# Mutating a minibinder against the Cgi121-like subunit of KEOPS

Target, the KEOPS complex Cgi121-like subunit from Methanosarcinaceae: MEMQREIQLICGAVRISDLPGFLKTINKIASEKEITVQGLNADLIAGERHLHFAVGKALRAVAAGTNVAKDPGIEIMRYAAGERQIERSFSIGLHEGENNAVFVLLGTMNDLLLAFSELRKFIEEKPCSELLAYSDSKRQGILSLFRITDAEIEASGEEHIPELVIERVALADFLK

Starting binder, 63 residues: SKIREIVEDLFDAFLEDLSDVADEFLSKNYEDKEFVKKAKKIFKKRGYNFSTFDILEEILKNQ

In silico complex, binder last:
């Protein structure tokens, strides 16, 4: 099975004192292992379904040649943020200071295994099921990032905030 | 079409809630207007009041 590309996640705490330097290091690892690595702020992820849906849309856009971003990792970040413009999608990215992070890795399993040991040096690893889960502690950041209104919440219910985020992802290419 | 792609993506994202109706509905050969209208009803029955369907209906009206 030649070209069998896999999607893998690493979740955990990352302290970043120099964001440009950190991103350069991650990009170097990705280039050397011939993989995609994209870090996202897990505090702005509204559940595993949100992330998986965004990754799926990004990969389909790349396969169809309709992607806005050339880098598949940036395209994932764009859909995860529900943004049409690349610059606006950086709001769901990593920041200087303490991060709860998810790293999306795309590549063959052999290439990903080579990258894991290097990436784990930066990450205090934690279960993705824990970090990606929607919780009340994420509510304010998520409502702000995705511009979810009080009216939408009243109509759909508090328990459906993650689904409203997925709606924003579905509309990313249609909204200005 | 992009409209059909968006609706299909939503069904995929919520498949755990919609598996009993998704395969039959998506196998039908509806026109876009009817496709969106029926999808809206399916999601609404499951408690999902998505503005997406109103936006798509408005786009289709202006074609």
């Amino acid at each position: 099975m030649e070209m069998q590309r896999e999607i893998q996640l690493i979740c955990g705490a990352v302290r970043i004192s120099d964001l440009p330097g950190f991103l350069k290091t991650i990009n170097k690892i990705a280039s050397e292992k011939e993989i995609t690595v994209q870090g996202l702020n897990a505090d702005l992820i509204a559940g595993e379904r949100h992330l998986h849906f965004a990754v799926g849309k990004a990969l389909r856009a790349v396969a169809a040649g309709t992607n806005v971003a050339k880098d598949p990792g940036i395209e994932i970040m764009r859909y995860a943020a529900g943004e049409r413009q690349i610059e606006r999608s950086f709001s769901i990215g990593l920041h200087e200071g303490e991060n709860n992070a998810v790293f999306v890795l795309l590549g063959t399993m052999n290439d990903l295994l080579l990258a894991f040991s290097e990436l784990r040096k930066f990450i205090e690893e934690k279960p993705c099921s824990e970090l990606l889960a929607y919780s009340d502690s994420k509510r304010q950041g998520i409502l702000s990032l995705f511009r979810i209104t009080d009216a939408e919440i009243e109509a759909s219910g508090e328990e459906h905030i993650p689904e409203l985020v997925i709606e924003r992802v579905a509309l990313a290419d249609f909204l200005k | 079409s992009k409209i059909r792609e968006i609706v299909e993506d939503l069904f995929d994202a919520f498949l755990e809630d919609l598996s009993d109706v998704a395969d039959e509905f998506l196998s039908k050969n509806y026109e876009d207007k009817e496709f969106v209208k029926k999808a809206k009803k399916i999601f609404k029955k499951r408690g999902y009041n998505f503005s997406t369907f109103d936006i798509l209906e408005e786009i289709l009206k202006n074609q």

The site on the target is mostly helical. It includes basic R49 and R60, acidic E152, E163 and E167, nonpolar F53, A155, L164, I166, A170, L171 and F174, and polar S156 and H160. None of these binders has been made or tested, and every structure and binding effect is a computed prediction.

Each step mutates the parent sequence, meaning the best design so far, and is compared with it. A mutant is carried forward only where stated. Residues belong to the binder unless marked as the target's. The starting binder has no reliable placement on the target.

## The first helix and the loop

Step 1. Do A13G in the first helix and G47L in the loop together weaken the binder's hold on the target?

Prediction: Yes, the hold is reduced. Neither version docks convincingly, so contacts offer no explanation. Glycine tends to destabilise helices and leucine restricts a loop, so either mutation could be responsible.

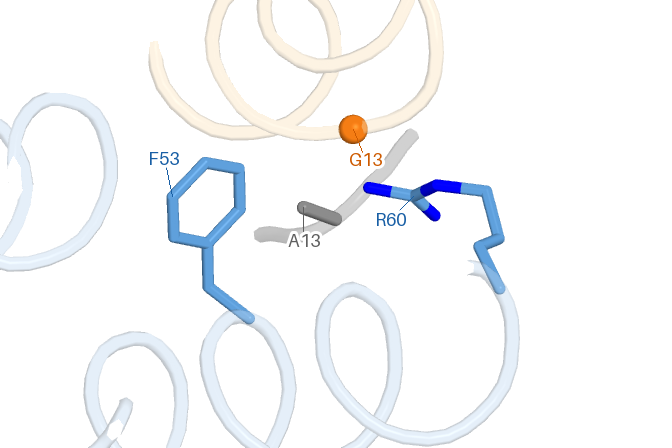
A13G near target F53 and R60, with the old binder overlaid on the new pose; close-ups show old side chains in gray, new ones in orange and target residues in blue. Only one of the repeated predictions is pictured each time, with dashes for its possible hydrogen bonds; the text follows the consensus of the predictions, so the two can differ.

Step 2. True or false: L10N, in the first helix, costs the binder some binding.

Prediction: True, binding is lost. The placement remains uncertain, but polar asparagine is probably a poor substitute for a nonpolar residue that favours helices.

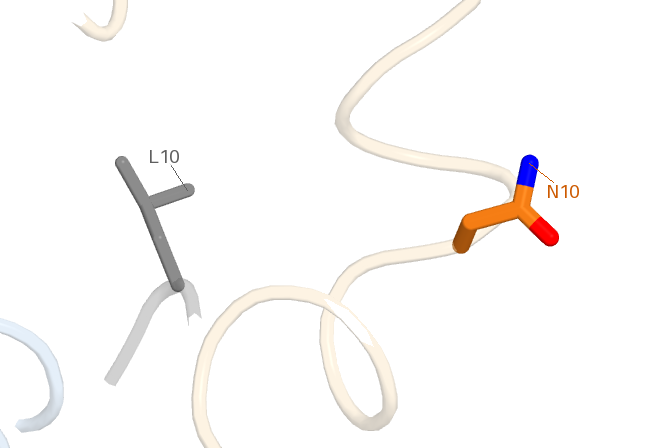
L10N, with the old binder overlaid on the new pose and no target residue near enough to draw.

Step 3. How does Y48N, in the loop, affect recognition of the target?

Prediction: Recognition suffers. A large ring gives way to a small amide, though without a dependable pose the loss cannot be traced to a contact.

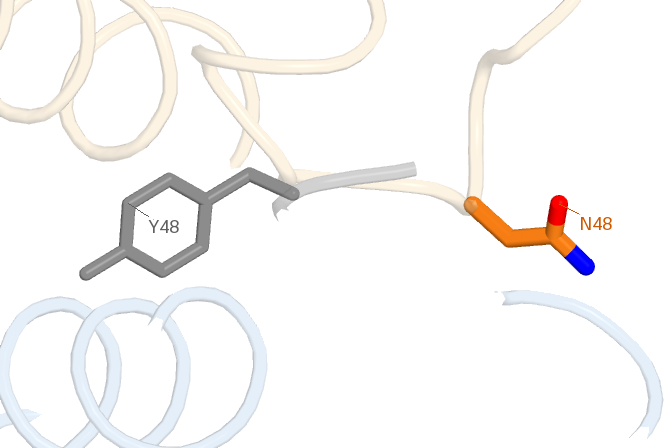
Y48N, with the old binder overlaid on the new pose and no target residue within drawing range.

Step 4. How would you characterise the effect of D9F, in the first helix, on binding?

Prediction: Neutral, with binding about the same. Exchanging a charge for an aromatic ring leaves the docking unresolved.

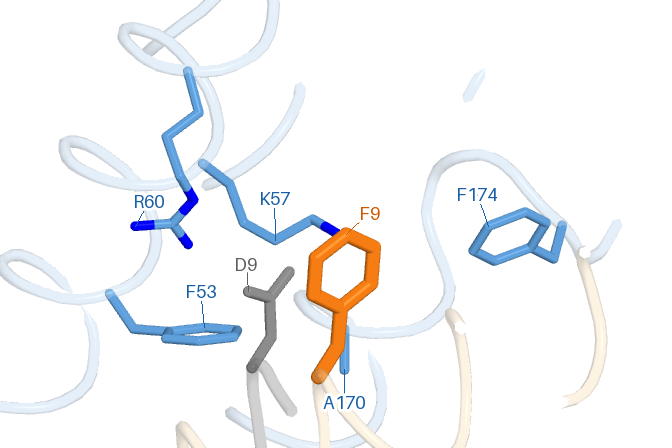
D9F with target F53, K57, R60, A170 and F174.

Step 5. Does E16D, in the first helix, loosen the binder's hold?

Prediction: No, the hold becomes firmer. The binder now takes a credible pose, with D16 forming a salt bridge to target R49. Aspartate keeps the charge on a shorter side chain, which may position it better against the arginine. E16D joins the parent sequence.

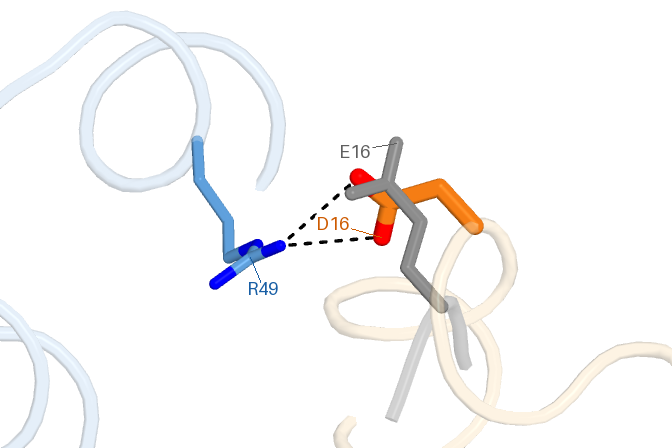
E16D with target R49.

## Around target F53, E163 and F174

Step 6. True or false: L10Y gives up some binding to the target.

Prediction: True, and the loss is large. L10 rests against target A170, whereas the tyrosine mutant has no reliable pose. Given the asparagine result too, the position seems to need both leucine's moderate size and its nonpolar character.

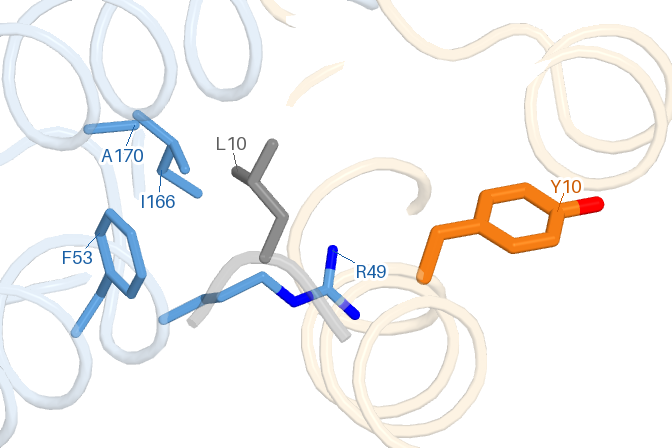
L10Y overlaid on the earlier pose, with target R49, F53, I166 and A170.

Step 7. What does I6A, in the first helix, do to recognition?

Prediction: Recognition suffers. I6 lies against the ring of target F174, and with alanine the docking becomes uncertain. A lone methyl group probably covers too little of that ring.

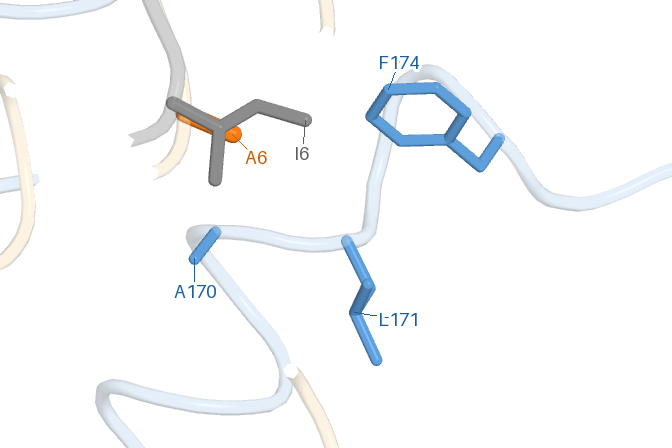
I6A with target A170, L171 and F174.

Step 8. What is the combined effect of A13I and Y48F on binding?

Prediction: Unfavourable, as binding suffers. A13 touches target F53 and makes a backbone hydrogen bond to target R49, while Y48 leans on target E163. The mutant cannot be placed with confidence. Crowding at position 13 and the missing hydroxyl at 48 are both possible causes.

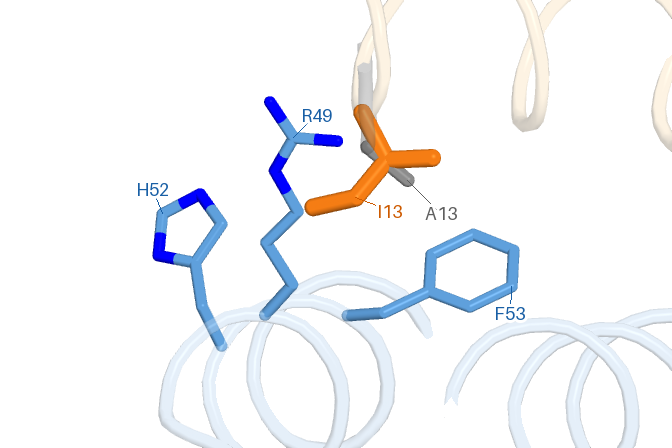
A13I with target R49, H52 and F53.

Step 9. Does K2L, near the start of the first helix, reduce the hold on the target?

Prediction: No, the hold is essentially unaffected. Both side chains contact target F174, suggesting that lysine's carbon chain serves as well as leucine. Elsewhere, N49 gains a backbone hydrogen bond to target S156 and T52 meets target E167, without a clear benefit. The parent sequence keeps K2.

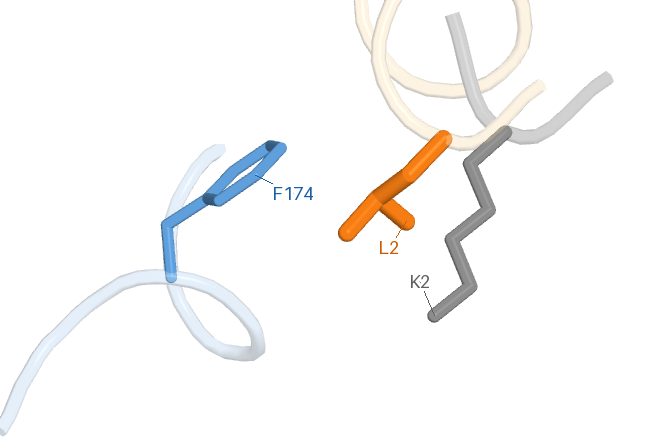
K2L with target F174.

Step 10. True or false: F50N, in the loop, sacrifices binding.

Prediction: True, much binding is lost. F50 lies across target E163 and E167, and the asparagine mutant lacks a settled pose. Glutamates have nonpolar stems beneath their charged tips, which a ring can probably cover far better than a small amide.

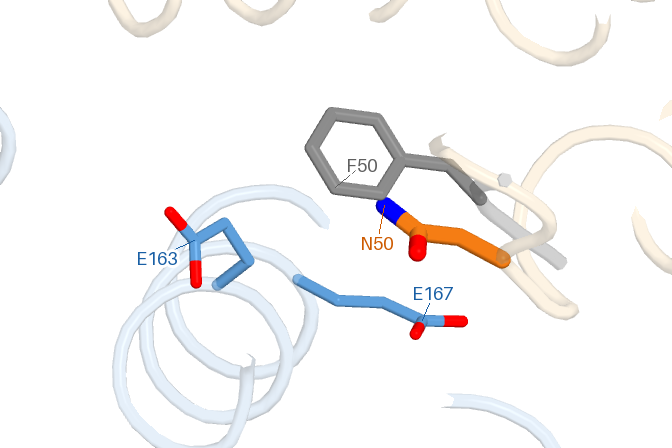
F50N with target E163 and E167.

Step 11. How do L10S and F14H, both in the first helix, affect recognition?

Prediction: Recognition suffers badly. In the parent sequence, L10 meets target A170 and F14 nestles against target R49, E163 and I166. With both made polar, no trustworthy pose remains. Lost nonpolar contact is the likely cause, though the two contributions cannot be separated.

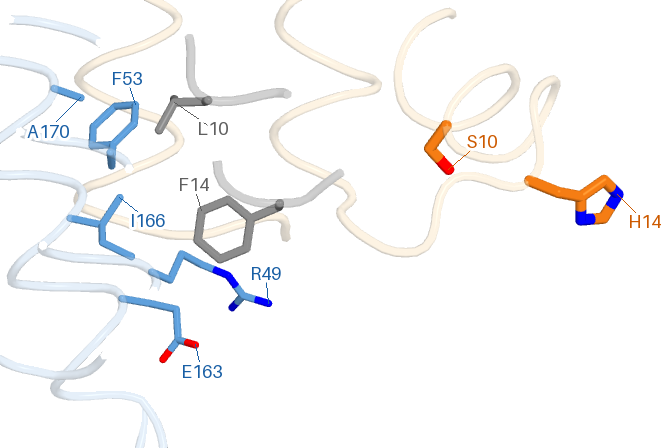
L10S and F14H overlaid on the earlier pose, with target R49, F53, E163, I166 and A170.

Step 12. How would you characterise D9A together with D17E, both in the first helix?

Prediction: Strongly favourable, with binding much improved. D9 contacts target F53 and forms salt bridges with target K57 and R60. In the mutant the pose shifts, and A9 only grazes target A170, L171 and F174. E17 keeps the salt bridge that D17 makes to target R49.

L10 moves from target A170 to target E167 and L171, and E5 reaches target F174, while S51 and T52 lose their backbone hydrogen bonds to target E167. The helix may simply sit better in this position, despite the lost salt bridges. Neither mutation can be credited alone, and both enter the parent sequence.

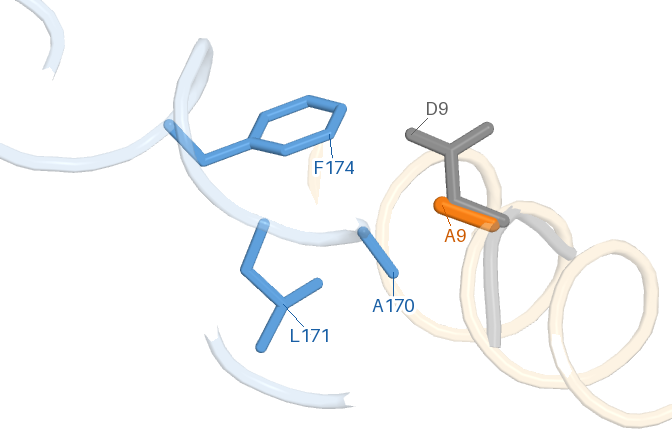
D9A with target A170, L171 and F174, the old binder overlaid on the new pose.

## Around target R49, E167 and L171

Step 13. Does T52L, in the fourth helix, weaken the hold?

Prediction: Yes, the hold is reduced. T52 hydrogen-bonds to target E167 and touches target L171. Leucine keeps only the latter contact, and L10 loses its own contact with target L171. Threonine seems suited to this border between charged and nonpolar surface because it offers both a hydroxyl and a methyl.

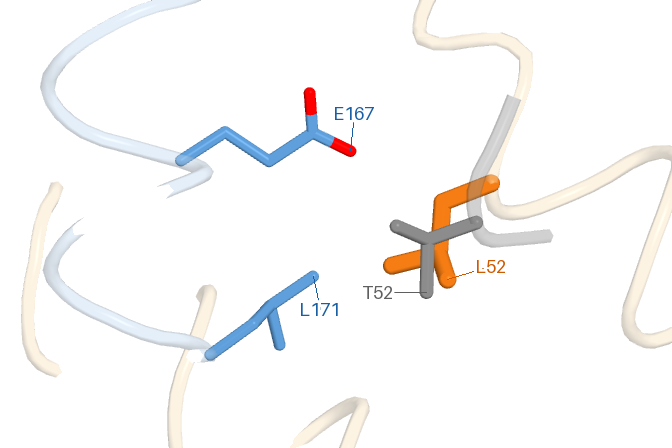
T52L with target E167 and L171.

Step 14. True or false: F14L costs the binder some binding.

Prediction: True, and by a wide margin. F14 sits against target E163 and I166, whereas leucine just brushes target R49 and E163. Being nonpolar is apparently insufficient here, and the ring's reach and breadth seem to matter.

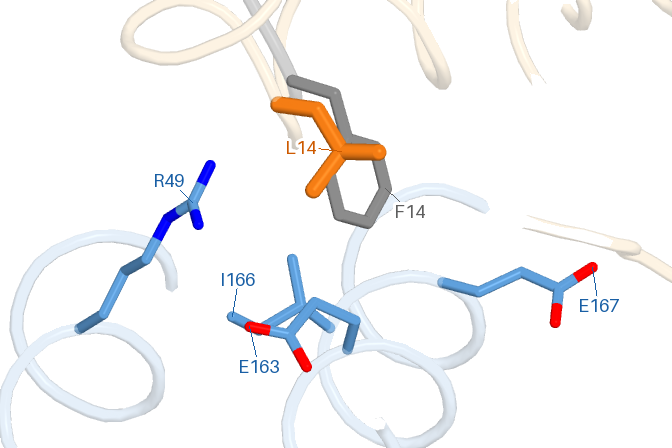
F14L with target R49, E163, I166 and E167.

Step 15. What happens to recognition with E5I and E17D, both in the first helix?

Prediction: Recognition suffers. I5 contacts target F174 as E5 does, and D17 still pairs with target R49, but A13 loses its backbone hydrogen bond to that arginine. The shorter acid might draw the arginine out of position, although E5I could also be responsible.

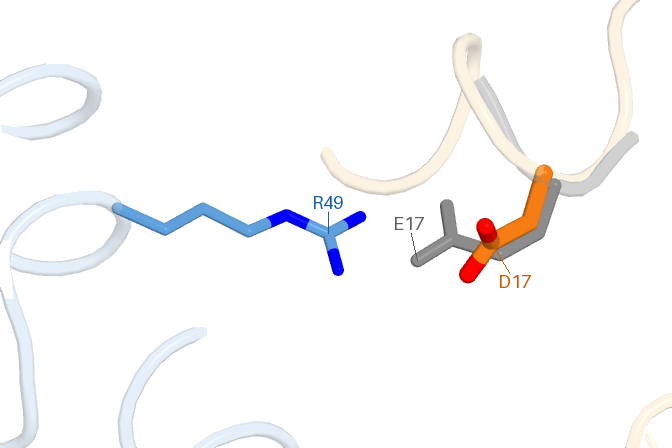
E17D with target R49.

Step 16. What is the effect on binding of A13V combined with F50W?

Prediction: Very unfavourable, as binding falls sharply. V13 preserves alanine's contacts with target R49 and F53. W50 stays against target E167 and hydrogen-bonds to the backbone of target E163, but gives up phenylalanine's nonpolar contacts with target E163 and L164.

Elsewhere, L10 leaves target E167, F14 leaves target E163, and A9 settles against target F174. D12 meets target F53 and switches its salt bridge from target R60 to K57. Added bulk at either mutated position may be disturbing the fit.

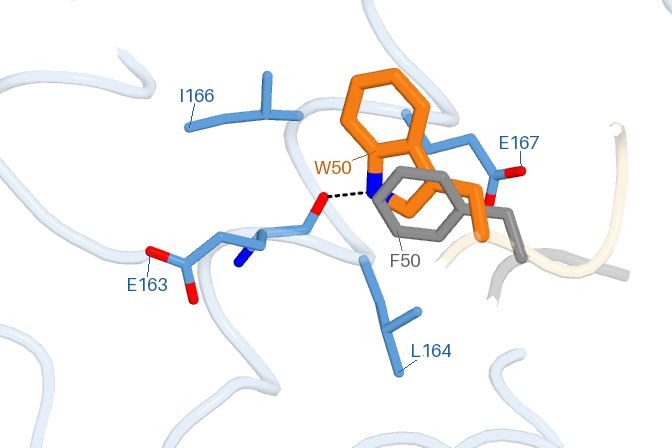
F50W with target E163, L164, I166 and E167.

## Around target A155, E163 and F53

Step 17. Do the loop mutations Y48L and N49T reduce the hold on the target?

Prediction: No, the hold becomes firmer. L48 keeps tyrosine's contact with target E163 but not with target H160. T49 still touches target A155, without the hydrogen bonds that N49 makes to the backbone of target A155 and, through its own backbone, to target S156. S51 also loses a hydrogen bond to target E152. These losses do not explain the gain, and neither mutation is tried alone. Both pass into the parent sequence.

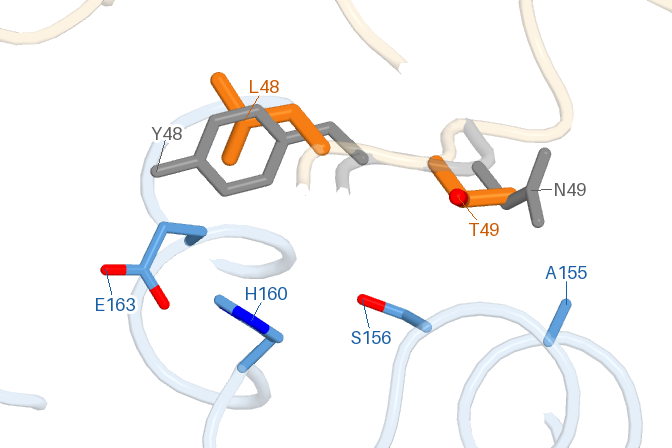
Y48L and N49T with target A155, S156, H160 and E163.

Step 18. True or false: A13E takes away some binding.

Prediction: True, a great deal is lost. Alanine fits against target F53 with its backbone bonded to target R49, while the glutamate mutant has no dependable placement. The spot probably has little room for a long, charged side chain, which agrees with the paired mutations to valine and isoleucine.

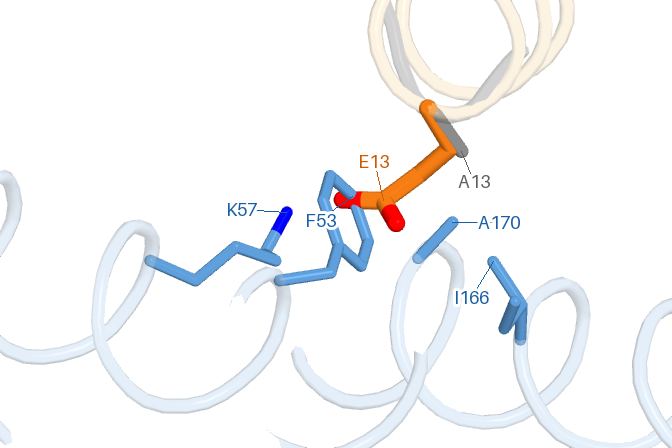
A13E overlaid on the earlier pose, with target F53, K57, I166 and A170.

Step 19. How does L48K affect recognition of the target?

Prediction: Recognition suffers greatly. L48 rests on target E163, and although lysine could in principle pair with that acid, the docking becomes uncertain. As with asparagine earlier, the likely problem is too little nonpolar surface at this position.

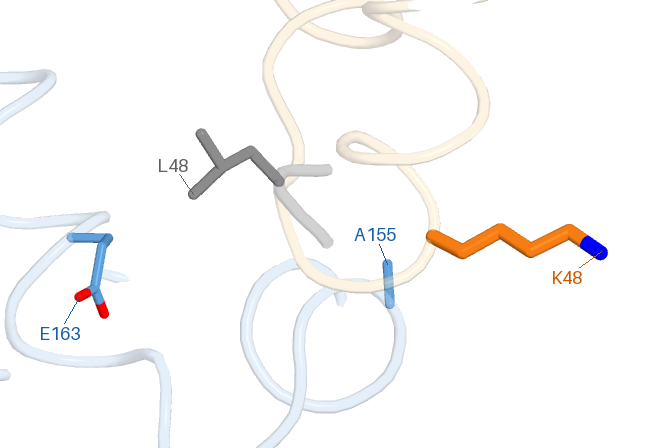
L48K overlaid on the earlier pose, with target A155 and E163.

## What the target wants from a binder

The best design comes from step 17 and carries D9A, E16D, D17E, Y48L and N49T. It has a confidently modelled interface and is predicted to bind far better than the starting binder.

Final sequence: SKIREIVEALFDAFLDELSDVADEFLSKNYEDKEFVKKAKKIFKKRGLTFSTFDILEEILKNQ

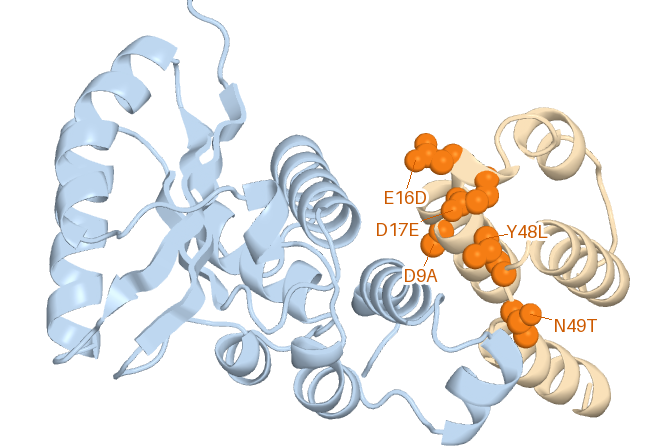
The final complex, with the target in pale blue, the binder in pale orange and side chains that differ from the start as orange spheres.

The predictions favour a first helix with closely fitted nonpolar side chains: I6 against target F174, L10 against target E167 and L171, a small A13 against target F53, and aromatic F14 over target E163 and I166. Acids flank these contacts, with D12 pairing with target R60 and E17 with target R49, although E17 also lies near the like charge of target E163. Aspartate is preferred to glutamate at 16, even though its salt bridge is not among the final contacts. A9 and E17 are supported only as a pair.

In the loop, the predictions favour F50 across target E163, L164 and E167, along with the pair of L48 on target E163 and T49 on target A155. The backbone of G47 hydrogen-bonds to target H160. Just beyond the loop, position 52 appears to need a small side chain that can hydrogen-bond to target E167 while touching target L171.

The predictions argue against shrinking I6 or F14, enlarging A13, replacing L10 with a polar or bulky residue, putting asparagine at 48 or 50 or lysine at 48, and exchanging T52 for leucine. Above all, they favour well-fitted nonpolar contact, even against the target's glutamates, over simply adding hydrogen bonds or opposite charges.